# Editing a nanobody against the feline calicivirus peptidase C24 domain

The target was the peptidase C24 domain of the feline calicivirus genome polyprotein.

Target sequence: GPGTKFHKNAIGSVTDVCGEHKGYCVHMGHGVYATVAHVAKGDSFFLGERIFDLKTNGEFCCFRSTKILPSAAPFFPGKPTRDPWGSPVATEWKPKPYTTTSGKIVGCFATTSTETHPGDCGLPYIDDNGRVTGLHTGSGGPKTPSAKLVVPYVHID

Starting nanobody, numbered sequentially along the chain: QLQLVESGGGLVQAGGSMRLSCAASRNIGDYEMGWHRQAPGKQRELVAKIWKRKKYYADSVKGRFTISRDNTKNTVYLQMNSLKVEDTAVYYCAAEYDDDDNEYWGQGTQVTVSS

The predicted pose of the binder on its target:
């Protein structure tokens, strides 16, 4: 769309050792990638390279890779307005702590244009300026297309 | 640059099934691939699209149509089940590579569903 644009080719796949998809990551620039911790834990790979040097803040996490995707996206801890497909979303922007199986996060909920699935974790939600403001970390509910999002950079004490 | 060729259309009875194929001239792994259709006198409408592992379907086809891809064959498929007369249209394969590219379109394949 018009204005500052989010490029979907900033999104990559995180896989297991067999190459099976576990979830997504987003290129932040200069070979640094953001994802969610439960996707990146264990024997995880990006473009055939083992993920190492994992840096985490609750479920929000980053890793470095020698593999460089052609696009990158800026990150900002703000209100998402669009889903990964660029469709407008409704969100109750009131980030709050949640406890997950991977730990505590600061998160929010957003609708999405498609049904959500376990392999969707790490998919970005964006604002009107093409900045990533949330990463998919769980389903928002069984009937309505919605997602629980982790907000980047926000620390939980 | 990217060439798309649809095949598999034809005449089918209502309630029947049909599979459309879209062969691409090069690797499509980074493309958002989709099927659109245009019935006589109507605007072209999106039917389904696939990007990486995410799939989208128009409400009118959910539960009846399935989009899939085989990146080793550079091919996208549309499996159409429980066909209705209102599914009659020319079906077009489309590809999009982010906002930097023009859309690429096939020439279309006719699907006709008879009662």
């Amino acid at each position: 769309g018009p204005g500052t644009k989010f490029h979907k080719n900033a999104i990559g796949s995180v896989t297991d050792v067999c190459g099976e998809h576990k979830g997504y990551c987003v290129h932040m620039g200069h070979g640094v990638y953001a994802t969610v911790a439960h996707v990146a834990k264990g024997d995880s790979f990006f473009l055939g390279e083992r993920i190492f040097d994992l840096k985490t803040n609750g479920e929000f996490c980053c890793f470095r890779s020698t593999k460089i995707l052609p696009s990158a996206a800026p990150f900002f801890p703000g209100k998402p307005t669009r889903d990964p497909w660029g469709s407008p979303v409704a969100t109750e922007w009131k980030p709050k702590p949640y406890t997950t199986t991977s730990g505590k996060i600061v998160g929010c909920f957003a609708t999405t244009s498609t049904e959500t699935h376990p392999g969707d974790c790490g998919l970005p939600y964006i604002d009107d300026n093409g900045r990533v403001t949330g990463l998919h970390t769980g389903s928002g509910g069984p009937k309505t297309p919605s997602a629980k999002l982790v907000v980047p950079y926000v620390h939980i004490d | 640059q990217l060439q798309l060729v649809e095949s598999g259309g034809g005449l089918v009875q209502a309630g029947g099934s049909m599979r459309l194929s879209c062969a691409a001239s090069r690797n499509i792994g980074d493309y958002e691939m989709g099927w659109h259709r245009q019935a006589p006198g109507k605007q072209r409408e999106l039917v389904a699209k696939i990007w990486k592992r995410k799939k989208y379907y128009a409400d009118s086809v959910k539960g009846r149509f399935t989009i899939s891809r085989d990146n080793t064959k550079n091919t996208v498929y549309l499996q159409m089940n429980s066909l209705k007369v209102e599914d009659t249209a020319v079906y077009y394969c489309a590809a999009e590579y982010d906002d930097d590219d023009n859309e690429y379109w096939g020439q279309g394949t006719q699907v006709t569903v008879s009662s």

All structures and effects described here were computed, and none was measured experimentally.

## p.Ile50Val + p.Trp51Leu + p.Lys52Trp

The CDR2 variant p.Ile50Val + p.Trp51Leu + p.Lys52Trp was compared with the starting nanobody, and its predicted binding was inferior. Neither could be placed reliably on the target, so contacts could not explain the difference. The starting design remained the parent sequence, the best design so far and the basis for further edits.

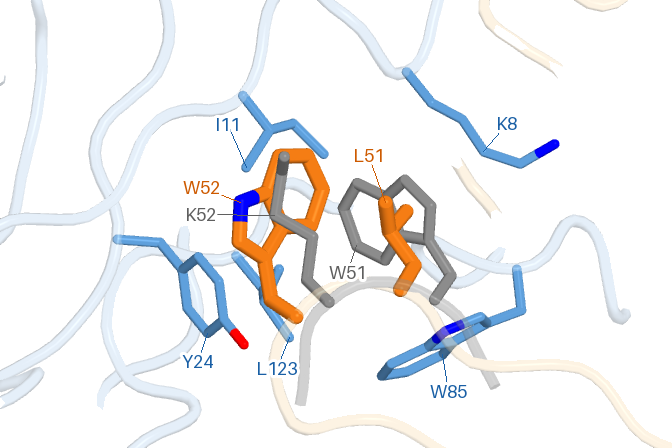
Edits p.Trp51Leu + p.Lys52Trp with target Lys8, Tyr24 and Trp85, showing old side chains in gray, new ones in orange and target residues in blue. Dashes in these pictures mark polar contacts in a single prediction; some don't hold up in repeat predictions, and the text doesn't count them.

## p.Trp51Tyr + p.Tyr97His

Under p.Trp51Tyr + p.Tyr97His, predicted affinity went down. These exchanges of aromatic rings in CDR2 and CDR3 left the binder's placement uncertain, offering no structural explanation, and both were dropped.

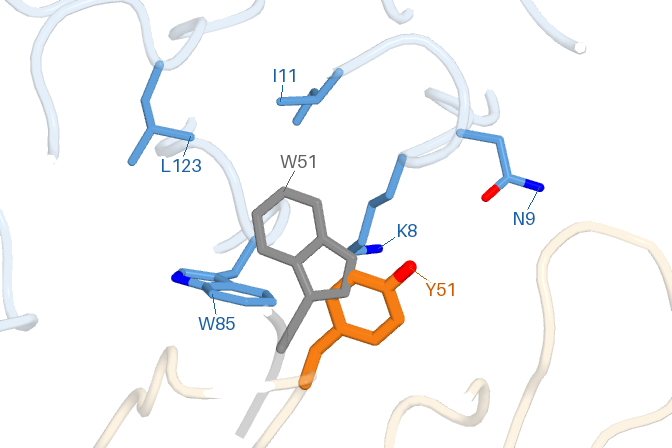
Edit p.Trp51Tyr with target Lys8, Ile11 and Trp85.

## p.Lys54Arg + p.Asp99Val

When the binder took on p.Lys54Arg + p.Asp99Val, the result was a slight loss of predicted binding. The CDR2 edit preserved a positive charge and the CDR3 edit removed a negative one, but there were still no dependable contacts to interpret. The parent sequence was kept.

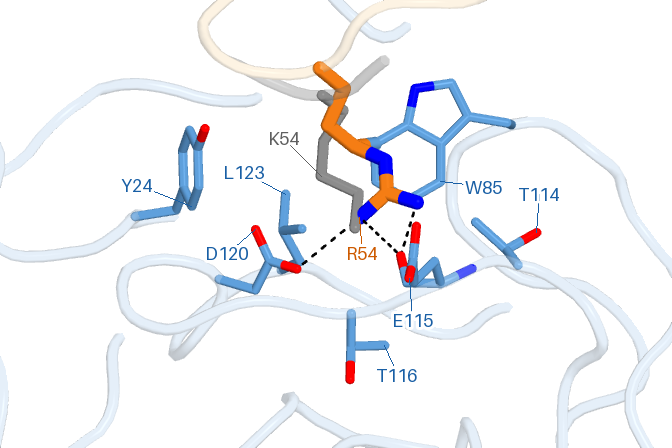
Edit p.Lys54Arg with target Tyr24, Trp85 and Asp120.

## p.Gly29Asp + p.Arg53Tyr

Set against the parent sequence, p.Gly29Asp + p.Arg53Tyr proved superior in computed binding. The binder now settled into a defined position, with Tyr53 in CDR2 resting against target His21, while Asp29 in CDR1 made no consistent contact. An aromatic ring may have suited the histidine better than a flexible, charged arginine, although neither edit was tested alone. Both were carried forward.

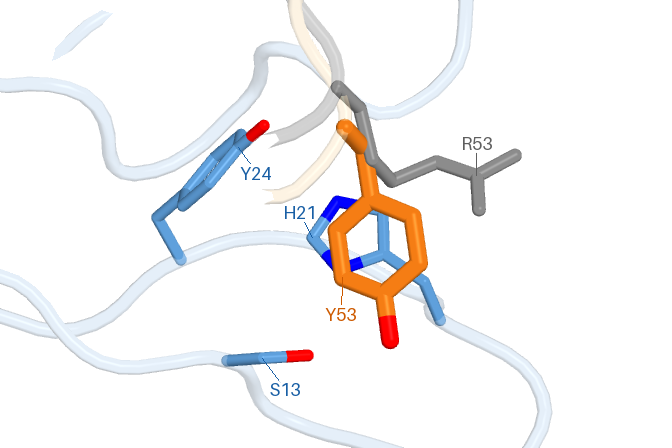
Edit p.Arg53Tyr with target Ser13, His21 and Tyr24.

## p.Asp30Phe + p.Lys52Leu

With p.Asp30Phe + p.Lys52Leu, modelled affinity rose. In CDR1, Asp30 had touched only target Asn9; Phe30 kept that contact, added a backbone hydrogen bond to it and reached target Leu69 and Pro70. In CDR2, Lys52 had lain against target Tyr24, whereas Leu52 also covered Ile11 and Gly12. That largely nonpolar patch plausibly preferred leucine to a charged side chain, though the gain belonged to the pair. This variant became the parent sequence.

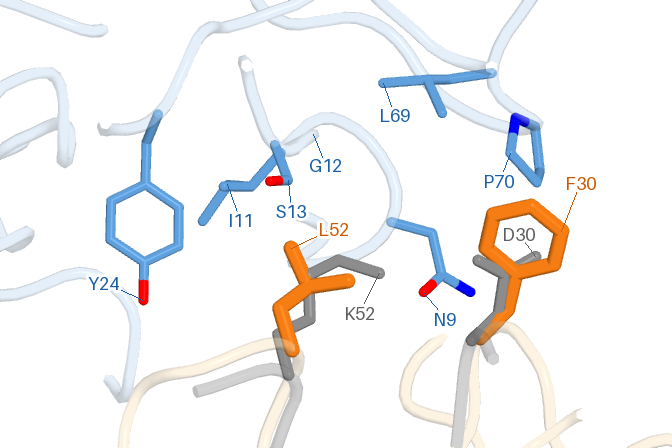
Edits p.Asp30Phe + p.Lys52Leu with target Asn9, Ile11, Tyr24 and Pro70.

## p.Trp51Leu + p.Lys54Met + p.Tyr97Glu

Introducing p.Trp51Leu + p.Lys54Met + p.Tyr97Glu probably brought a loss of predicted binding. Leu51 touched target Lys8 and Trp85, as tryptophan had. Met54 gave up lysine's salt bridge to target Asp120 and reached Pro84, retaining contact with Trp85 and Leu123 and a backbone hydrogen bond to Tyr24. In CDR3, Glu97 lost the contact that tyrosine had made with target Asn9.

Among other rearrangements, binder Phe30 lost its hydrogen bond to that same asparagine. A looser hold there may have outweighed new packing around target Trp85. The parent sequence was retained.

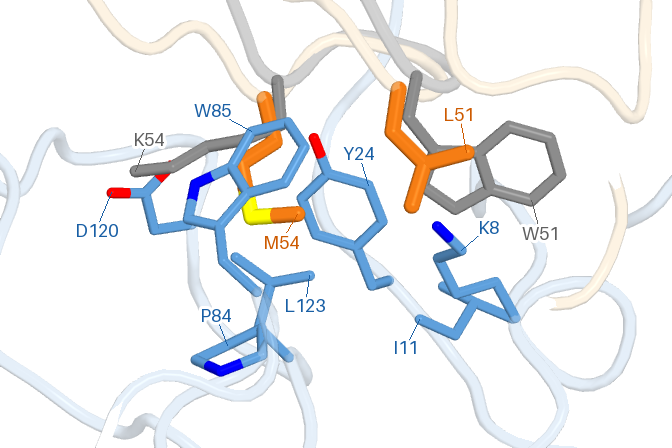
Edits p.Trp51Leu + p.Lys54Met with target Lys8, Pro84, Trp85 and Asp120.

## p.Phe30Asp + p.Trp51Leu + p.Lys54Met

The p.Phe30Asp + p.Trp51Leu + p.Lys54Met variant was weighed against the parent sequence, and its predicted binding was superior. The restored Asp30 shed phenylalanine's packing but kept the backbone hydrogen bond to target Asn9, and binder Asp98 gained one to that residue too. Leu51 again met target Lys8 and Trp85, while Met54 again traded the salt bridge for a nonpolar setting among target Pro84, Trp85 and Leu123. Binder Glu32 and Lys49 also reached Trp85, perhaps using room freed by the smaller residue 51.

The preceding variant shared both CDR2 edits, so the difference between the two lay in keeping Tyr97, restoring Asp30, or both. All three edits were adopted.

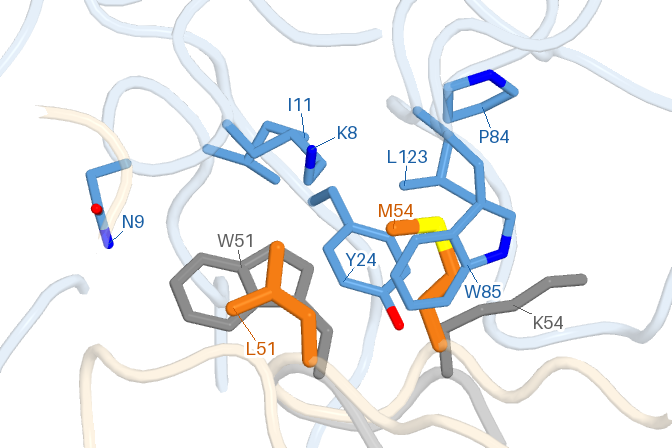
Edits p.Trp51Leu + p.Lys54Met with target Lys8, Tyr24, Trp85 and Leu123.

## p.Ile50Phe + p.Tyr97Gln + p.Asp98Tyr

Under p.Ile50Phe + p.Tyr97Gln + p.Asp98Tyr, expected affinity fell sharply. In the parent sequence, Ile50 only grazed target Trp85 and Tyr97 lay against Asn9. Binder Asp98 fitted along target His7, Lys8 and Asn9, hydrogen bonding to the backbone of the latter two. A bulky ring may have disrupted that close polar fit, but the variant had no reliable placement with which to check this. It was discarded.

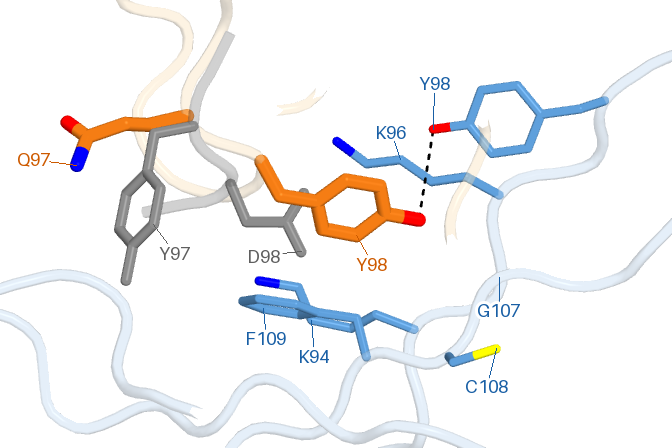
Edits p.Tyr97Gln + p.Asp98Tyr with target Lys94, Lys96 and Phe109, the old binder overlaid on the new pose.

## p.Asp30Tyr + p.Leu52Gln + p.Asp98His

Giving the binder p.Asp30Tyr + p.Leu52Gln + p.Asp98His resulted in a large loss of computed binding, with no well-defined complex. Rings replaced both aspartates whose backbones had bonded to target Asn9, and a polar amide replaced the leucine covering target Ile11, Gly12 and Tyr24. Any of these could have contributed, and none was kept.

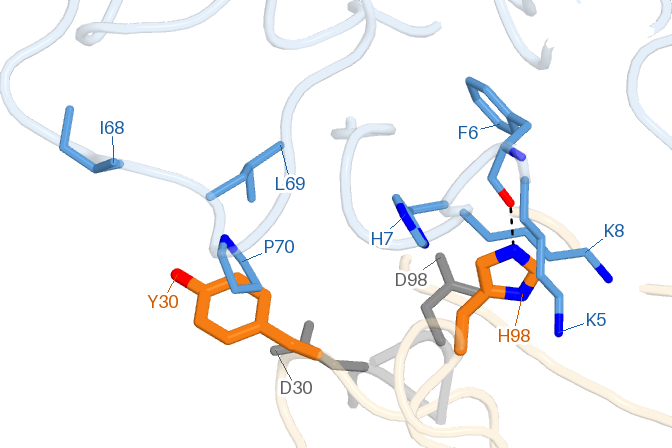
Edits p.Asp30Tyr + p.Asp98His with target His7, Lys8, Leu69 and Pro70.

## p.Tyr53Glu + p.Met54Arg + p.Tyr56Lys

Compared with the parent sequence, p.Tyr53Glu + p.Met54Arg + p.Tyr56Lys was far inferior in predicted binding. Tyr53 had contacted target His21, Met54 the patch around target Leu123, and Tyr56 target Trp85. Making all three CDR2 residues charged may have made this surface too costly to bury, although the new contacts could not be established. The parent sequence stood.

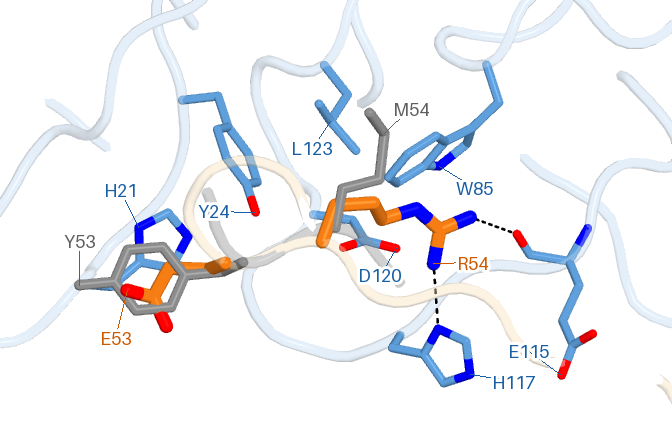
Edits p.Tyr53Glu + p.Met54Arg with target His21, Tyr24, Trp85 and Leu123.

## p.Asp98Tyr + p.Asp99Ile

With p.Asp98Tyr + p.Asp99Ile, modelled affinity dropped steeply, and the binder's position became uncertain. Asp99 had made no lasting contact, whereas Asp98 had engaged target His7 through Asn9, making the edit at 98 the likelier cause. The pair was set aside.

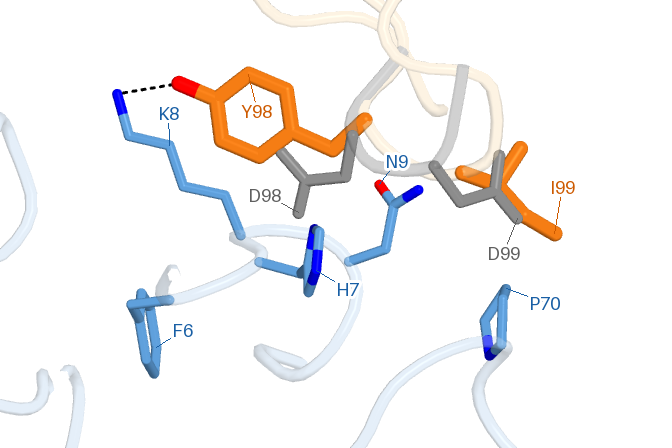
Edits p.Asp98Tyr + p.Asp99Ile with target His7, Lys8, Asn9 and Pro70.

## p.Tyr56Lys + p.Asp99Ile

When the binder acquired p.Tyr56Lys + p.Asp99Ile, the result was an improvement in predicted binding. Lys56 preserved tyrosine's contact with target Trp85 and added a hydrogen bond to Ser87, fitting roles for a hydrocarbon stem with a polar tip. Unlike the aspartate it replaced, Ile99 nestled against target Asn9, Pro70 and Ser71. These gains apparently outweighed binder Asp98's lost packing against target Lys8 and lost bond to the Asn9 backbone.

Both edits were carried forward. Each had appeared in a much poorer variant, suggesting that their earlier partners, at 53 and 54 or at 98, had driven those losses.

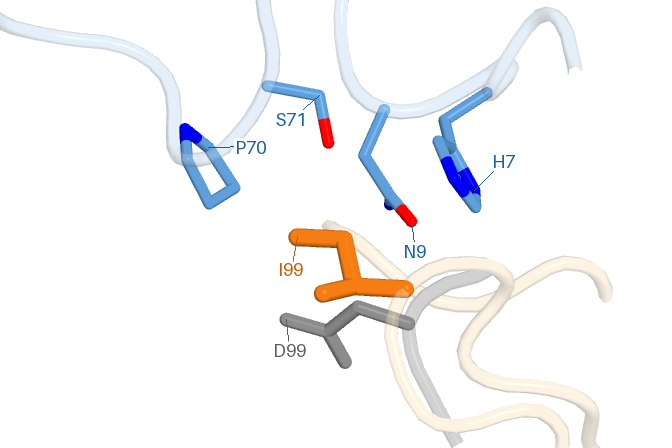
Edit p.Asp99Ile with target Asn9, Pro70 and Ser71.

## p.Glu32Val + p.Asp98Tyr

The p.Glu32Val + p.Asp98Tyr variant was set against the parent sequence, and its computed binding was far inferior. In CDR1, Val32 still touched target Trp85 but could not replace glutamate's salt bridge to Lys8. Tyr98 lost aspartate's salt bridge to target Lys5 and hydrogen bonds to Lys8 and Asn9. It lay instead against target Phe6, Pro84 and Trp85, bonding to the Pro84 backbone.

The whole binder shifted, with Asp30 losing its bond to target Asn9 and Tyr53 leaving target His21 for Ser13 and Tyr24. The new contacts seemingly could not make up for the lost polar anchors, and neither edit was kept.

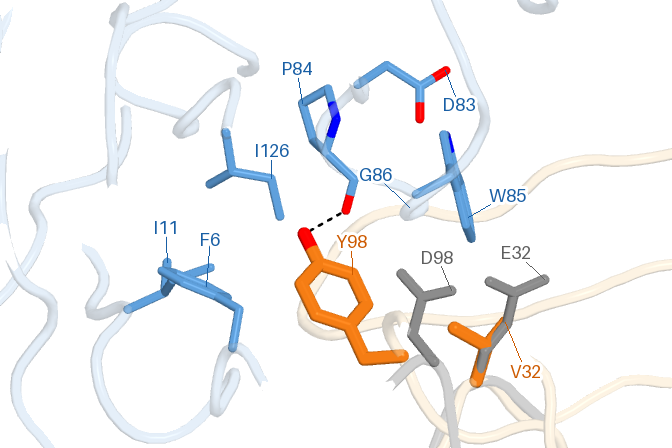
Edits p.Glu32Val + p.Asp98Tyr with target Phe6, Pro84 and Trp85, the old binder overlaid on the new pose.

## p.Lys56Ser + p.Asp98Ser

Under p.Lys56Ser + p.Asp98Ser, predicted affinity held roughly steady. Ser56 stayed against target Trp85 but lost the bond to Ser87. Ser98 gave up the salt bridge to target Lys5 and the bond to Lys8, yet hydrogen bonded to His7 and Asn9, while binder Ile99 lost contact with Asn9. This suggested that small size and hydrogen bonding mattered more at 98 than charge. The parent sequence was unchanged.

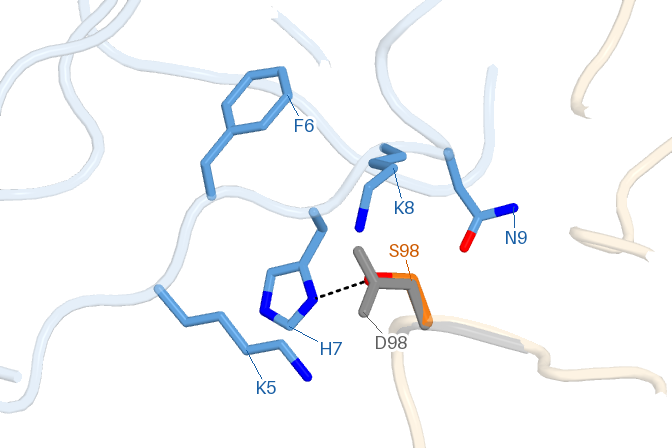
Edit p.Asp98Ser with target Lys5, His7, Lys8 and Asn9.

## The resulting design and the target's preferences

The best design carried p.Gly29Asp + p.Trp51Leu + p.Lys52Leu + p.Arg53Tyr + p.Lys54Met + p.Tyr56Lys + p.Asp99Ile. Its predicted binding was far better than that of the starting nanobody, and its interface was modelled with moderate confidence.

Final sequence: QLQLVESGGGLVQAGGSMRLSCAASRNIDDYEMGWHRQAPGKQRELVAKILLYMKKYADSVKGRFTISRDNTKNTVYLQMNSLKVEDTAVYYCAAEYDIDDNEYWGQGTQVTVSS

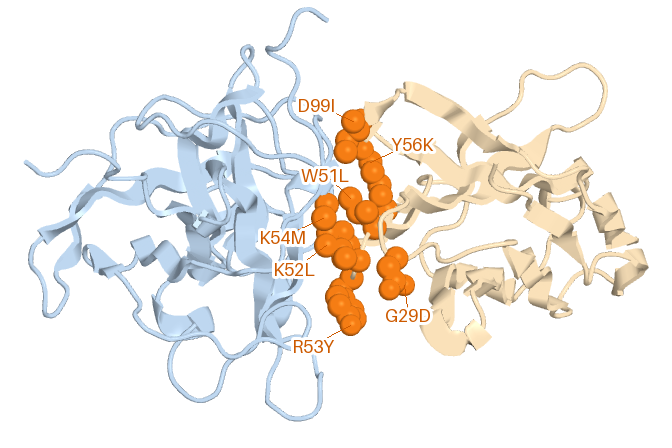
The final complex, with the target in pale blue, the binder in pale orange and side chains that differ from the start as orange spheres.

In CDR2, the predictions favored an uncharged, largely nonpolar core: Leu51 against target Lys8 and Trp85, Leu52 over target Ile11, Gly12 and Tyr24, and aromatic Tyr53 beside target His21. Binder Met54 completed it, lying among target Pro84, Trp85 and Leu123 with its backbone bonded to Tyr24. Long charged side chains fitted alongside, where binder Glu32, Lys49 and Lys56 all touched target Trp85 and Glu32 also paired with target Lys8.

Along target Lys5 through Asn9, the predictions favored a small hydrogen-bonding residue at binder position 98, aspartate or possibly serine, flanked by aromatic Tyr97 and nonpolar Ile99. Binder Asp30 supplied a backbone bond to target Asn9, and binder Asp101 a salt bridge to target Lys5.

The clearest thing to avoid was a ring at 98, since every variant with tyrosine or histidine there was predicted to bind far worse. The predictions also disfavored variants that replaced Tyr97 or Glu32, made Leu52 polar, or put charges at both 53 and 54. Because edits always came in groups, these preferences for individual positions remained inferences.